# Substitutions in a minibinder against thiazole tautomerase TenI

A cysteine flanked by hydrophobic and acidic side chains marked this largely helical site on thiazole tautomerase (transcriptional regulator TenI).

Target sequence: MKNELHVISNGHMPFEELVNVAMQIESEIDYLHIREREKSTKELYKGVESLLKKGFPASKLVINDRIDIAILLNIPRVQLGYRSADVRLVKEKFSYLHVGYSVHSLEEAIVAFKNGADSLVYGHVFPTDCKKGVPARGLEEISDIASCLSIPITAIGGITPENTVDVLTNGVSGIAVMSGIVSSSNPYSKAKSYKESIRKWAEKHV

Starting binder: MERREREPYFKFYRDEDGNEMAEVREIVRTLGPDGRVVDRRERRRVYRLADEVARELAEILEARHGDRVERQ

Predicted starting complex, target first:
């Protein structure tokens, strides 16, 4: 899918609250990444199960790192990173899974691609309060990755409705937002504003 | 409305210290409503890669971009 809107959970709210946010924004986003590193396996399983029972499509979920949760609940997508299980091994043993991988350089992107990653997330591209003290990477390297590799690449970090156009003109397949939507006082309104920025860009770039 | 076309070129070489280098050179053209080029820019970035990664990238790019890949 092109021009995707990914939303990343912040790991700081009770899962019941995350479920409420997810149901508010579902219609306006392409994927919700469940990134809840502090929650136990039991809490995470029950939380994701509750989300599915409320009607959130499994096809819009991405489980960060926790392949076990994805397998147990039949979620077809995971997002892995340097702390996660080996992409090559995961694809070998669970070939049906769509495996995204988080990268921070062209070299990491090439390695992930050769190991069988189905998609990439690259960041952070702009300054963000979520990653204080880490220099923003800009848009030149993600553009080069998009030119080199045939799999989708999504940009993350400091992306706003206003700078979304700058990101999309660099050949990326989508954007990912964490605090700008999940931490907002009105997540639906913010998700809609990002979606509108993407739609306006897409209409101008046939 | 103006459209942008991107035409990447790739070059692989070794630097003076023997490091594998990949150069990405991108020609960006802005087209006017009649399809004529109204602006042309060139961007260039150079990456130092491990030997195996550089070889793998060259193979990927030869398959994807064929005649836009140069090796020295």
């Amino acid at each position: 899918m092109k021009n995707e809107l990914h939303v990343i959970s912040n790991g700081h709210m009770p899962f019941e609250e995350l479920v409420n946010v997810a149901m508010q924004i579902e219609s306006e986003i392409d994927y919700l990444h469940i990134r809840e590193r502090e929650k136990s396996t039991k809490e995470l399983y029950k939380g994701v199960e509750s989300l599915l029972k409320k009607g959130f499509p499994a096809s819009k979920l991405v489980i960060n790192d926790r392949i076990d949760i994805a397998i147990l609940l039949n979620i077809p997508r995971v997002q892995l990173g340097y702390r996660s299980a080996d992409v090559r091994l995961v694809k070998e043993k669970f070939s049906y899974l769509h495996v995204g991988y988080s990268v921070h350089s062209l070299e990491e992107a090439i390695v992930a691609f050769k190991n069988g990653a189905d998609s990439l997330v690259y960041g952070h591209v702009f300054p963000t309060d979520c990653k204080k003290g880490v220099p923003a990477r800009g848009l030149e390297e993600i553009s080069d990755i998009a030119s080199c590799l045939s799999i989708p690449i999504t940009a993350i970090g400091g992306i706003t409705p206003e700078n979304t156009v700058d990101v999309l003109t660099n050949g990326v397949s989508g954007i990912a937002v964490m605090s700008g939507i999940v931490s907002s006082s009105n997540p639906y309104s913010k998700a809609k504003s990002y979606k509108e920025s993407i739609r306006k860009w897409a209409e101008k770039h046939v | 409305m103006e459209r942008r076309e991107r035409e990447p070129y790739f070059k692989f070489y070794r630097d003076e210290d023997g490091n594998e280098m990949a150069e990405v050179r991108e020609i960006v053209r802005t087209l006017g409503p009649d399809g004529r080029v109204v602006d042309r820019r060139e961007r260039r970035r150079v990456y130092r890669l491990a030997d195996e990664v550089a070889r793998e990238l060259a193979e990927i790019l030869e398959a994807r971009h064929g005649d836009r890949v140069e090796r020295q």

That cysteine, target Cys148, met Phe10, Leu57 and Leu61 of the 72-residue binder. Nothing was measured in a lab: the structures were predicted, and each effect was judged from the computed interface. All substitutions were in the binder, and each step started from the best design so far.

## Step 1: p.Val24Ile/p.Glu56Asp/p.Arg68Asn

Predicted affinity stayed about level, so the starting design was kept. The larger Ile24 still touched target Asp144, the shorter Asp56 still reached target Lys114, and position 68 remained outside the interface. Binder Pro8 lost contact with target Ser147.

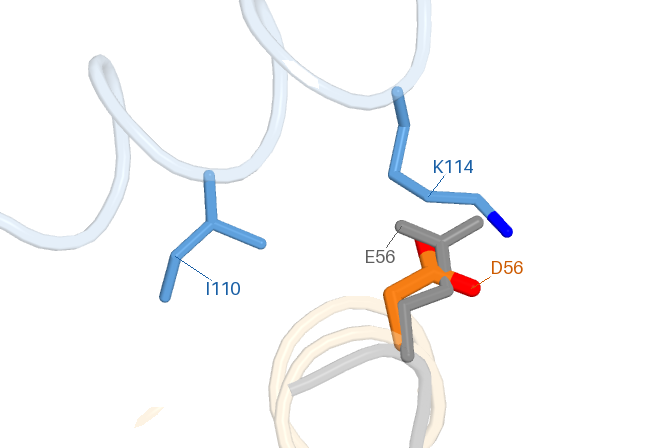
p.Glu56Asp beside target Ile110 and Lys114, with the old side chain gray, the new one orange and target residues blue. These views use one predicted model apiece and draw its polar contacts as dashes; the text counts only contacts that most of the models share.

## Step 2: p.Ala50Glu/p.Leu57Lys/p.Leu61Gln

The modelled interface deteriorated sharply, leaving no reliable placement. Both leucines had covered target Cys148, and Leu57 also met target Ile110, so polar replacements probably suited this greasy patch poorly. Glu50 may also have repelled target Glu107.

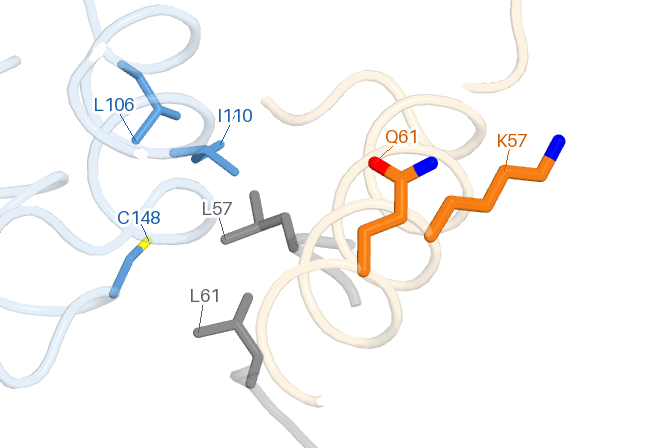
p.Leu57Lys/p.Leu61Gln overlaid on the earlier pose, with target Leu106, Ile110 and Cys148.

## Step 3: p.Val28Gln

Predicted affinity increased, and the glutamine was carried forward. Neither side chain touched the target consistently, suggesting an indirect effect. Binder Arg6 traded a hydrogen bond to the target's Thr169 backbone for bonds to its Ser143 backbone and Ser147. Binder Arg43 took over the salt bridge to target Asp144 from Arg45, which also stopped resting against target Glu140.

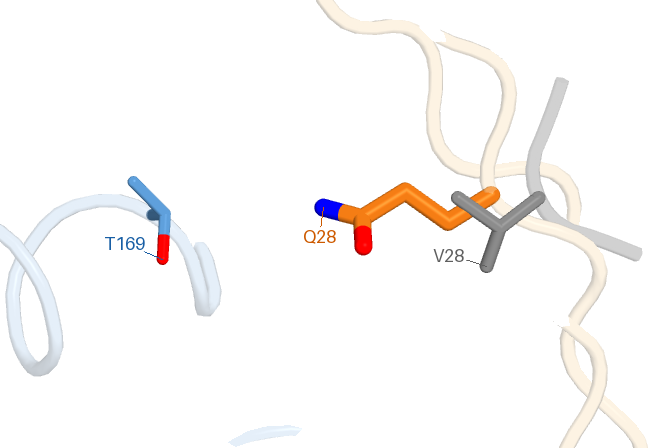
p.Val28Gln with target Thr169.

## Step 4: p.Tyr9His/p.Ala50Pro/p.Glu56Ala

The modelled interface improved, making this the best design so far. Pro50 settled against target Glu107, which alanine had only grazed, and may have stiffened its loop. Ala56 kept contact with target Lys114, position 9 stayed off the interface, and binder Arg45 gained a salt bridge to target Glu141. The individual contributions could not be separated.

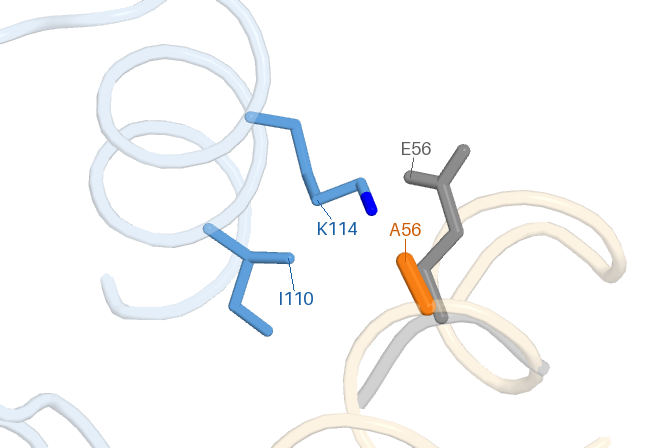
p.Glu56Ala beside target Ile110 and Lys114.

## Step 5: p.Val24Ser/p.Arg45Val/p.Leu61Arg

Predicted affinity decreased steeply, and the binder's position became uncertain. Val24 had rested on target Asp144, Arg45 had paired with target Glu141, and Leu61 had covered target Cys148. Removing a positive charge from the acidic patch while adding one at the hydrophobic patch plausibly hurt both.

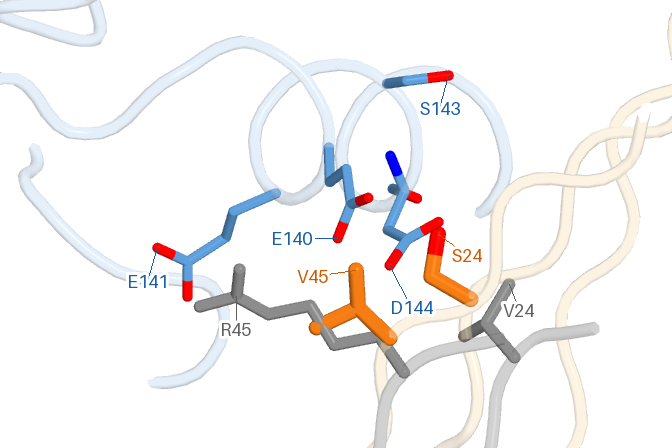
p.Arg45Val/p.Val24Ser overlaid on the earlier pose, with target Glu140, Glu141, Ser143 and Asp144.

## Step 6: p.Glu2Gln/p.Glu26Lys/p.Leu57Ala

Here the modelled interface deteriorated. Lys26 replaced a like-charge encounter with target Asp144 by a salt bridge and hydrogen-bonded to target Ser143 and Ser147, while Gln2 stayed peripheral. However, Ala57 no longer reached target Cys148, binder Phe10 lost it too, and binder Arg45 lost its bridge to target Glu141. Uncovering the cysteine probably outweighed the polar gains.

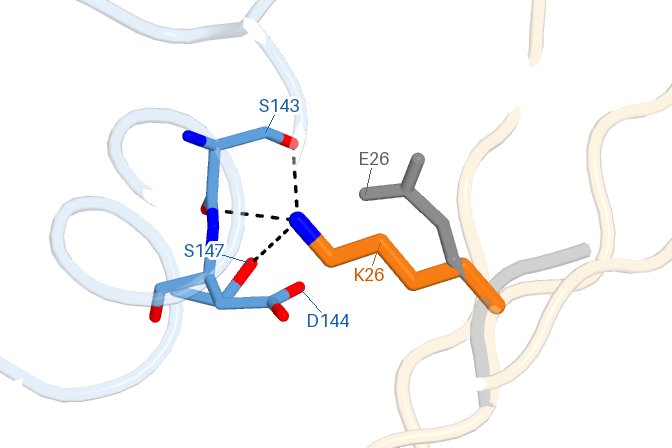
p.Glu26Lys with target Ser143, Asp144 and Ser147.

## Step 7: p.Leu61Val

Valine left predicted affinity essentially unchanged and was not adopted at this step. Like leucine, it contacted target Cys148, suggesting that a smaller hydrophobic side chain sufficed at this helix position.

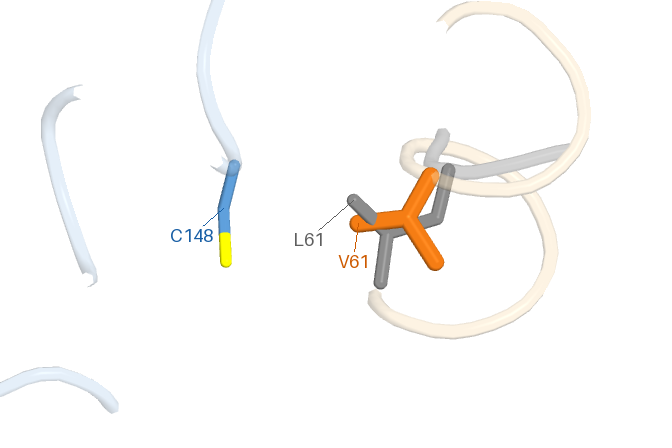
p.Leu61Val beside target Cys148.

## Step 8: p.Arg4Asp/p.Arg45Asn/p.Leu49Asn

The modelled interface deteriorated badly, with no dependable pose. Arg4 had only brushed the target, but Arg45 had bridged to target Glu141 and Leu49 had leaned on target Glu107. Losing both charge and hydrophobic bulk from the third strand was a plausible cause.

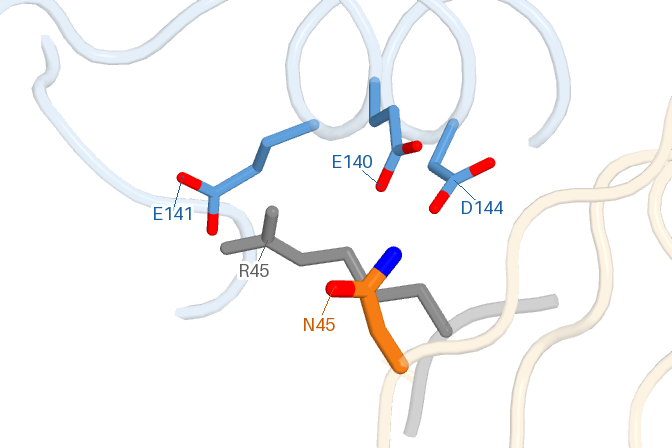
p.Arg45Asn overlaid on the earlier pose, with target Glu140, Glu141 and Asp144.

## Step 9: p.Glu2Arg/p.Glu26Ser/p.Glu59Pro

A large decrease in predicted affinity followed, and the binder could not be placed confidently. Glu26 had hydrogen-bonded to target Ser143, while the other two glutamates were marginal contacts. Proline lacks a backbone amide hydrogen, so Pro59 may have disrupted the helix carrying Leu57, Ile60 and Leu61.

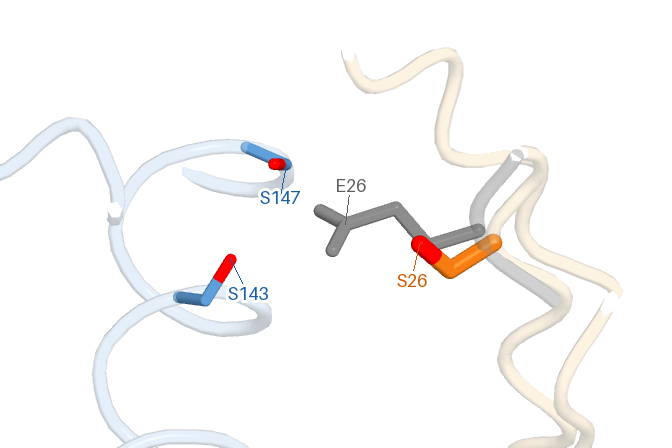
p.Glu26Ser with target Ser143 and Ser147.

## Step 10: p.Met1Tyr

The modelled interface held steady, and methionine stayed. Met1 had lain against target Lys204, whereas tyrosine only skimmed it, so this terminal contact seemed to matter little.

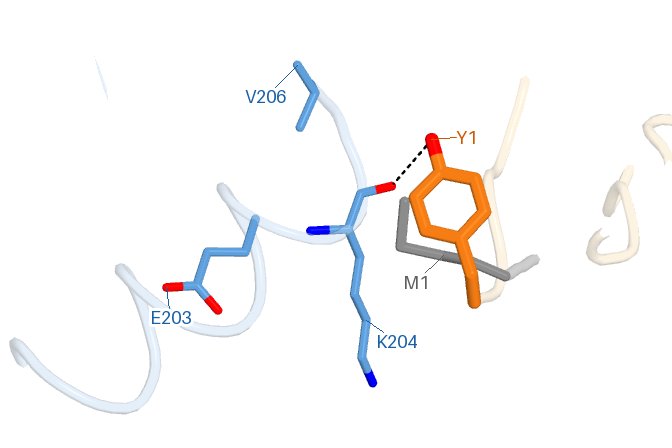
p.Met1Tyr near target Glu203, Lys204 and Val206.

## Step 11: p.Arg4Lys/p.Glu26Asp/p.Ala56Gly

Predicted affinity decreased. The shorter Asp26 lost the hydrogen bond to target Ser143, Gly56 scarcely reached target Lys114, and Lys4 remained marginal. Binder Arg45 switched its salt bridge from target Glu141 to Asp144. Glycine's flexibility may also have loosened the helix.

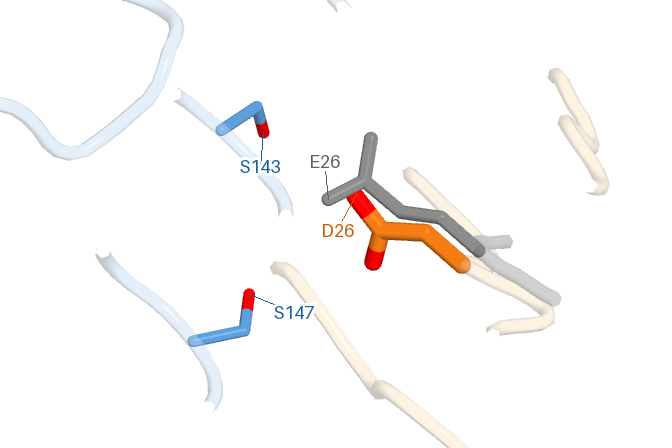
p.Glu26Asp with target Ser143 and Ser147.

## Step 12: p.Arg4His/p.Arg6Tyr/p.Leu57Gln

The modelled interface deteriorated greatly, and the binder moved elsewhere. His4 and Tyr6 now lay by target Arg37 and Glu38, and Gln57 by target Tyr96. Losing Arg6's hydrogen bonds to target Ser143 and Ser147, together with Leu57's hydrophobic packing, probably cost the binder its original site.

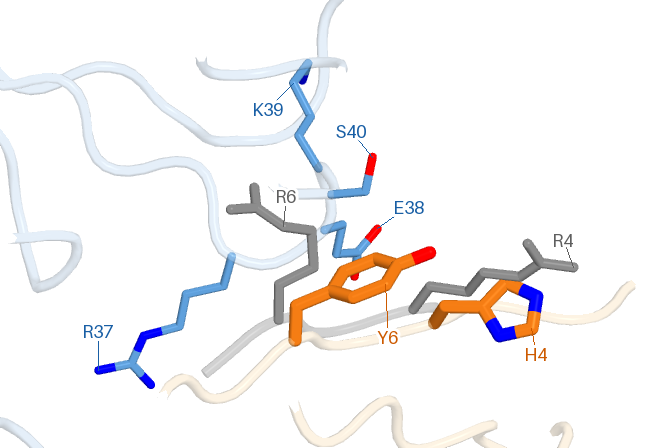
p.Arg6Tyr/p.Arg4His with target Arg37, Glu38, Lys39 and Ser40, the old binder overlaid on the new pose.

## Step 13: p.Tyr13Phe

Removing the hydroxyl made no appreciable difference to predicted affinity, and tyrosine was retained. Neither ring made lasting target contact from this first-strand position.

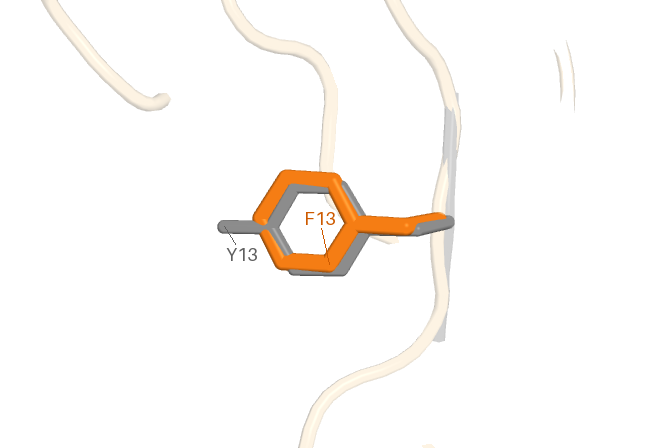
p.Tyr13Phe, with no target residue close enough to draw.

## Step 14: p.Arg4Leu/p.Glu26Leu/p.Leu61Val

Predicted affinity increased, and all three substitutions entered the best design so far. Leu4 nestled against target Thr169 and His205, which arginine had only brushed. Nearby, binder Met1 reached target Val206, and binder Glu2 formed backbone-to-backbone hydrogen bonds with target Lys204 and Val206.

Leu26 gave up the hydrogen bond to target Ser143 but removed a negative charge beside target Asp144. Binder Arg45 lost its bridge to target Glu141. Val61 still covered target Cys148 and had been neutral alone, so the gain probably came from one or both new leucines.

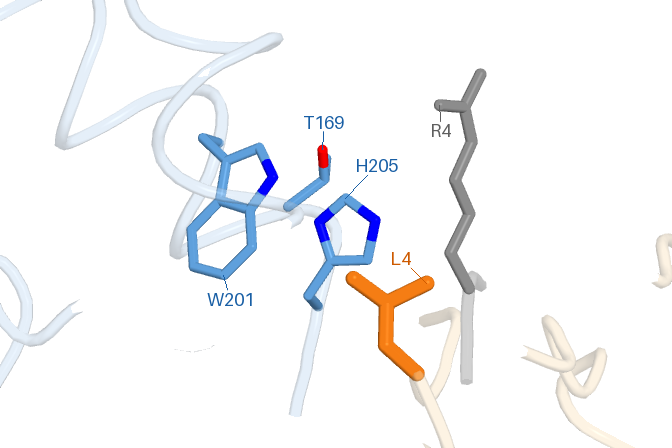
p.Arg4Leu with target Thr169, Trp201 and His205.

## Step 15: p.Arg55Ala

The modelled interface was about as good as before, so arginine remained. Neither residue engaged the target steadily from this helix position.

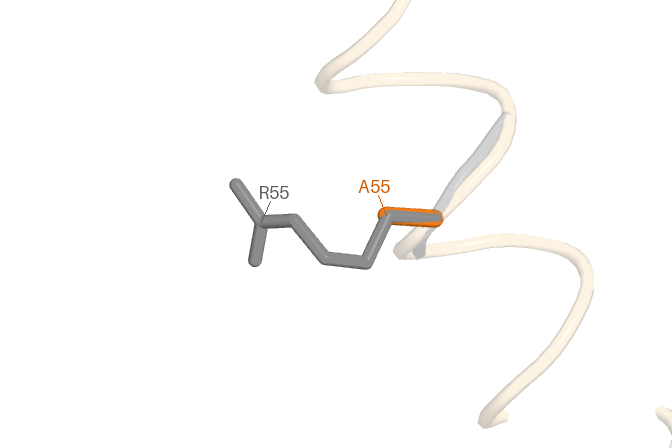
p.Arg55Ala, with no target residue near enough to show.

## Step 16: p.Pro50Lys

Predicted affinity barely moved, and proline was kept. Lysine preserved the contact with target Glu107, and binder Arg45 regained its bridge to target Glu141. The loop apparently did not require proline's rigidity.

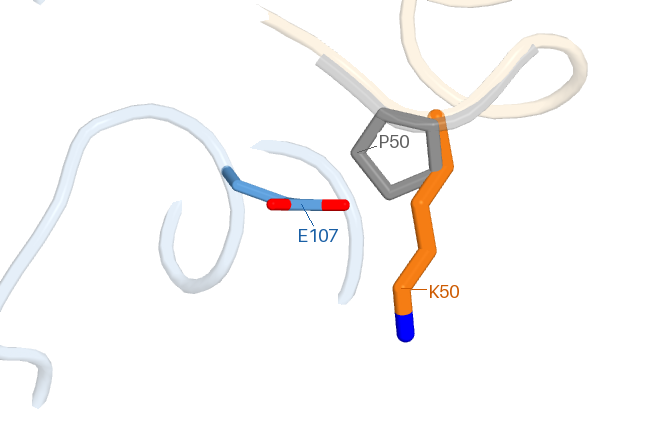
p.Pro50Lys beside target Glu107.

## Step 17: p.Arg43Met/p.Pro50Val/p.Arg64His

The modelled interface deteriorated severely. Arg43 had hydrogen-bonded to the target's Glu140 backbone and Ser143 and formed a salt bridge with its Asp144; methionine did none of this. Arg64 had bonded to the backbone of target Ser147, Cys148 and Leu149, whereas the shorter histidine merely grazed target Ser150. Val50 also drew back from target Glu107. The lost arginine networks were the likeliest cause, though neither was tested alone.

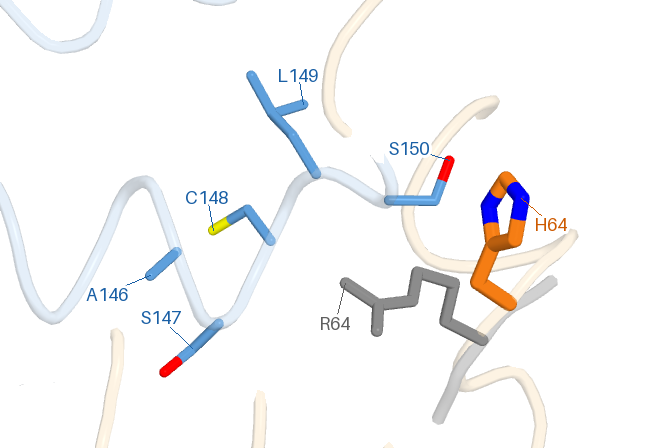
p.Arg64His with target Ala146 through Ser150.

## Step 18: p.Glu2Asp

Predicted affinity remained much the same, and glutamate stayed. Aspartate kept both hydrogen bonds to target Lys204 and Val206, consistent with their running through the backbone.

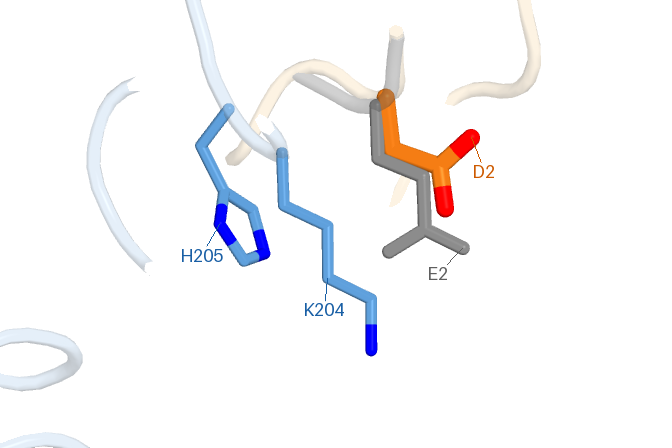
p.Glu2Asp near target Lys204 and His205.

## The resulting design

The best design overall came from step 14 and carried p.Arg4Leu/p.Tyr9His/p.Glu26Leu/p.Val28Gln/p.Ala50Pro/p.Glu56Ala/p.Leu61Val. Its interface was confidently modelled and far better than the starting one.

Final sequence: MERLEREPHFKFYRDEDGNEMAEVRLIQRTLGPDGRVVDRRERRRVYRLPDEVARALAEIVEARHGDRVERQ

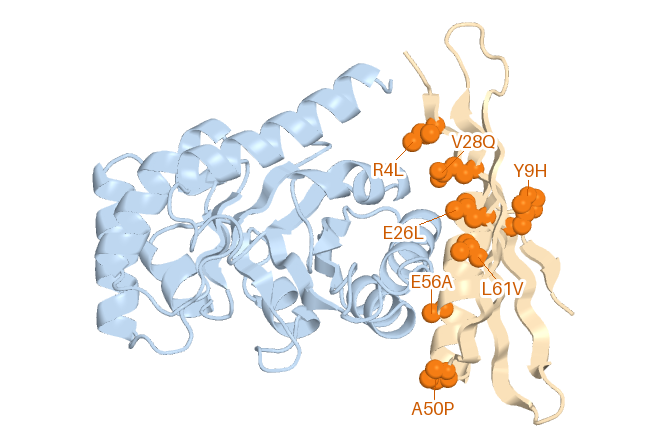
The final complex, with the target pale blue, the binder pale orange and side chains differing from the start as orange spheres.

## What this target wants from a binder

The predictions favored hydrophobic cover over target Ile110, Phe113, Cys148 and Leu149, supplied by binder Phe10, Leu57, Ile60 and leucine or valine at 61. Around it, they favored long hydrogen-bond donors: binder Arg6 at target Ser143 and Ser147, Arg43, Arg45 and Tyr47 at the acidic Glu140, Glu141 and Asp144, and Arg64 at the backbone ending that target helix. Leucines at binder positions 4 and 26 were favored in combination, and Gln28 helped without steady contact.

The changes to avoid, all inferred from combined substitutions, were polar or very small residues at binder position 57, polar ones at 61, proline or glycine within the helix, and loss of the arginines at 6, 43, 45 or 64.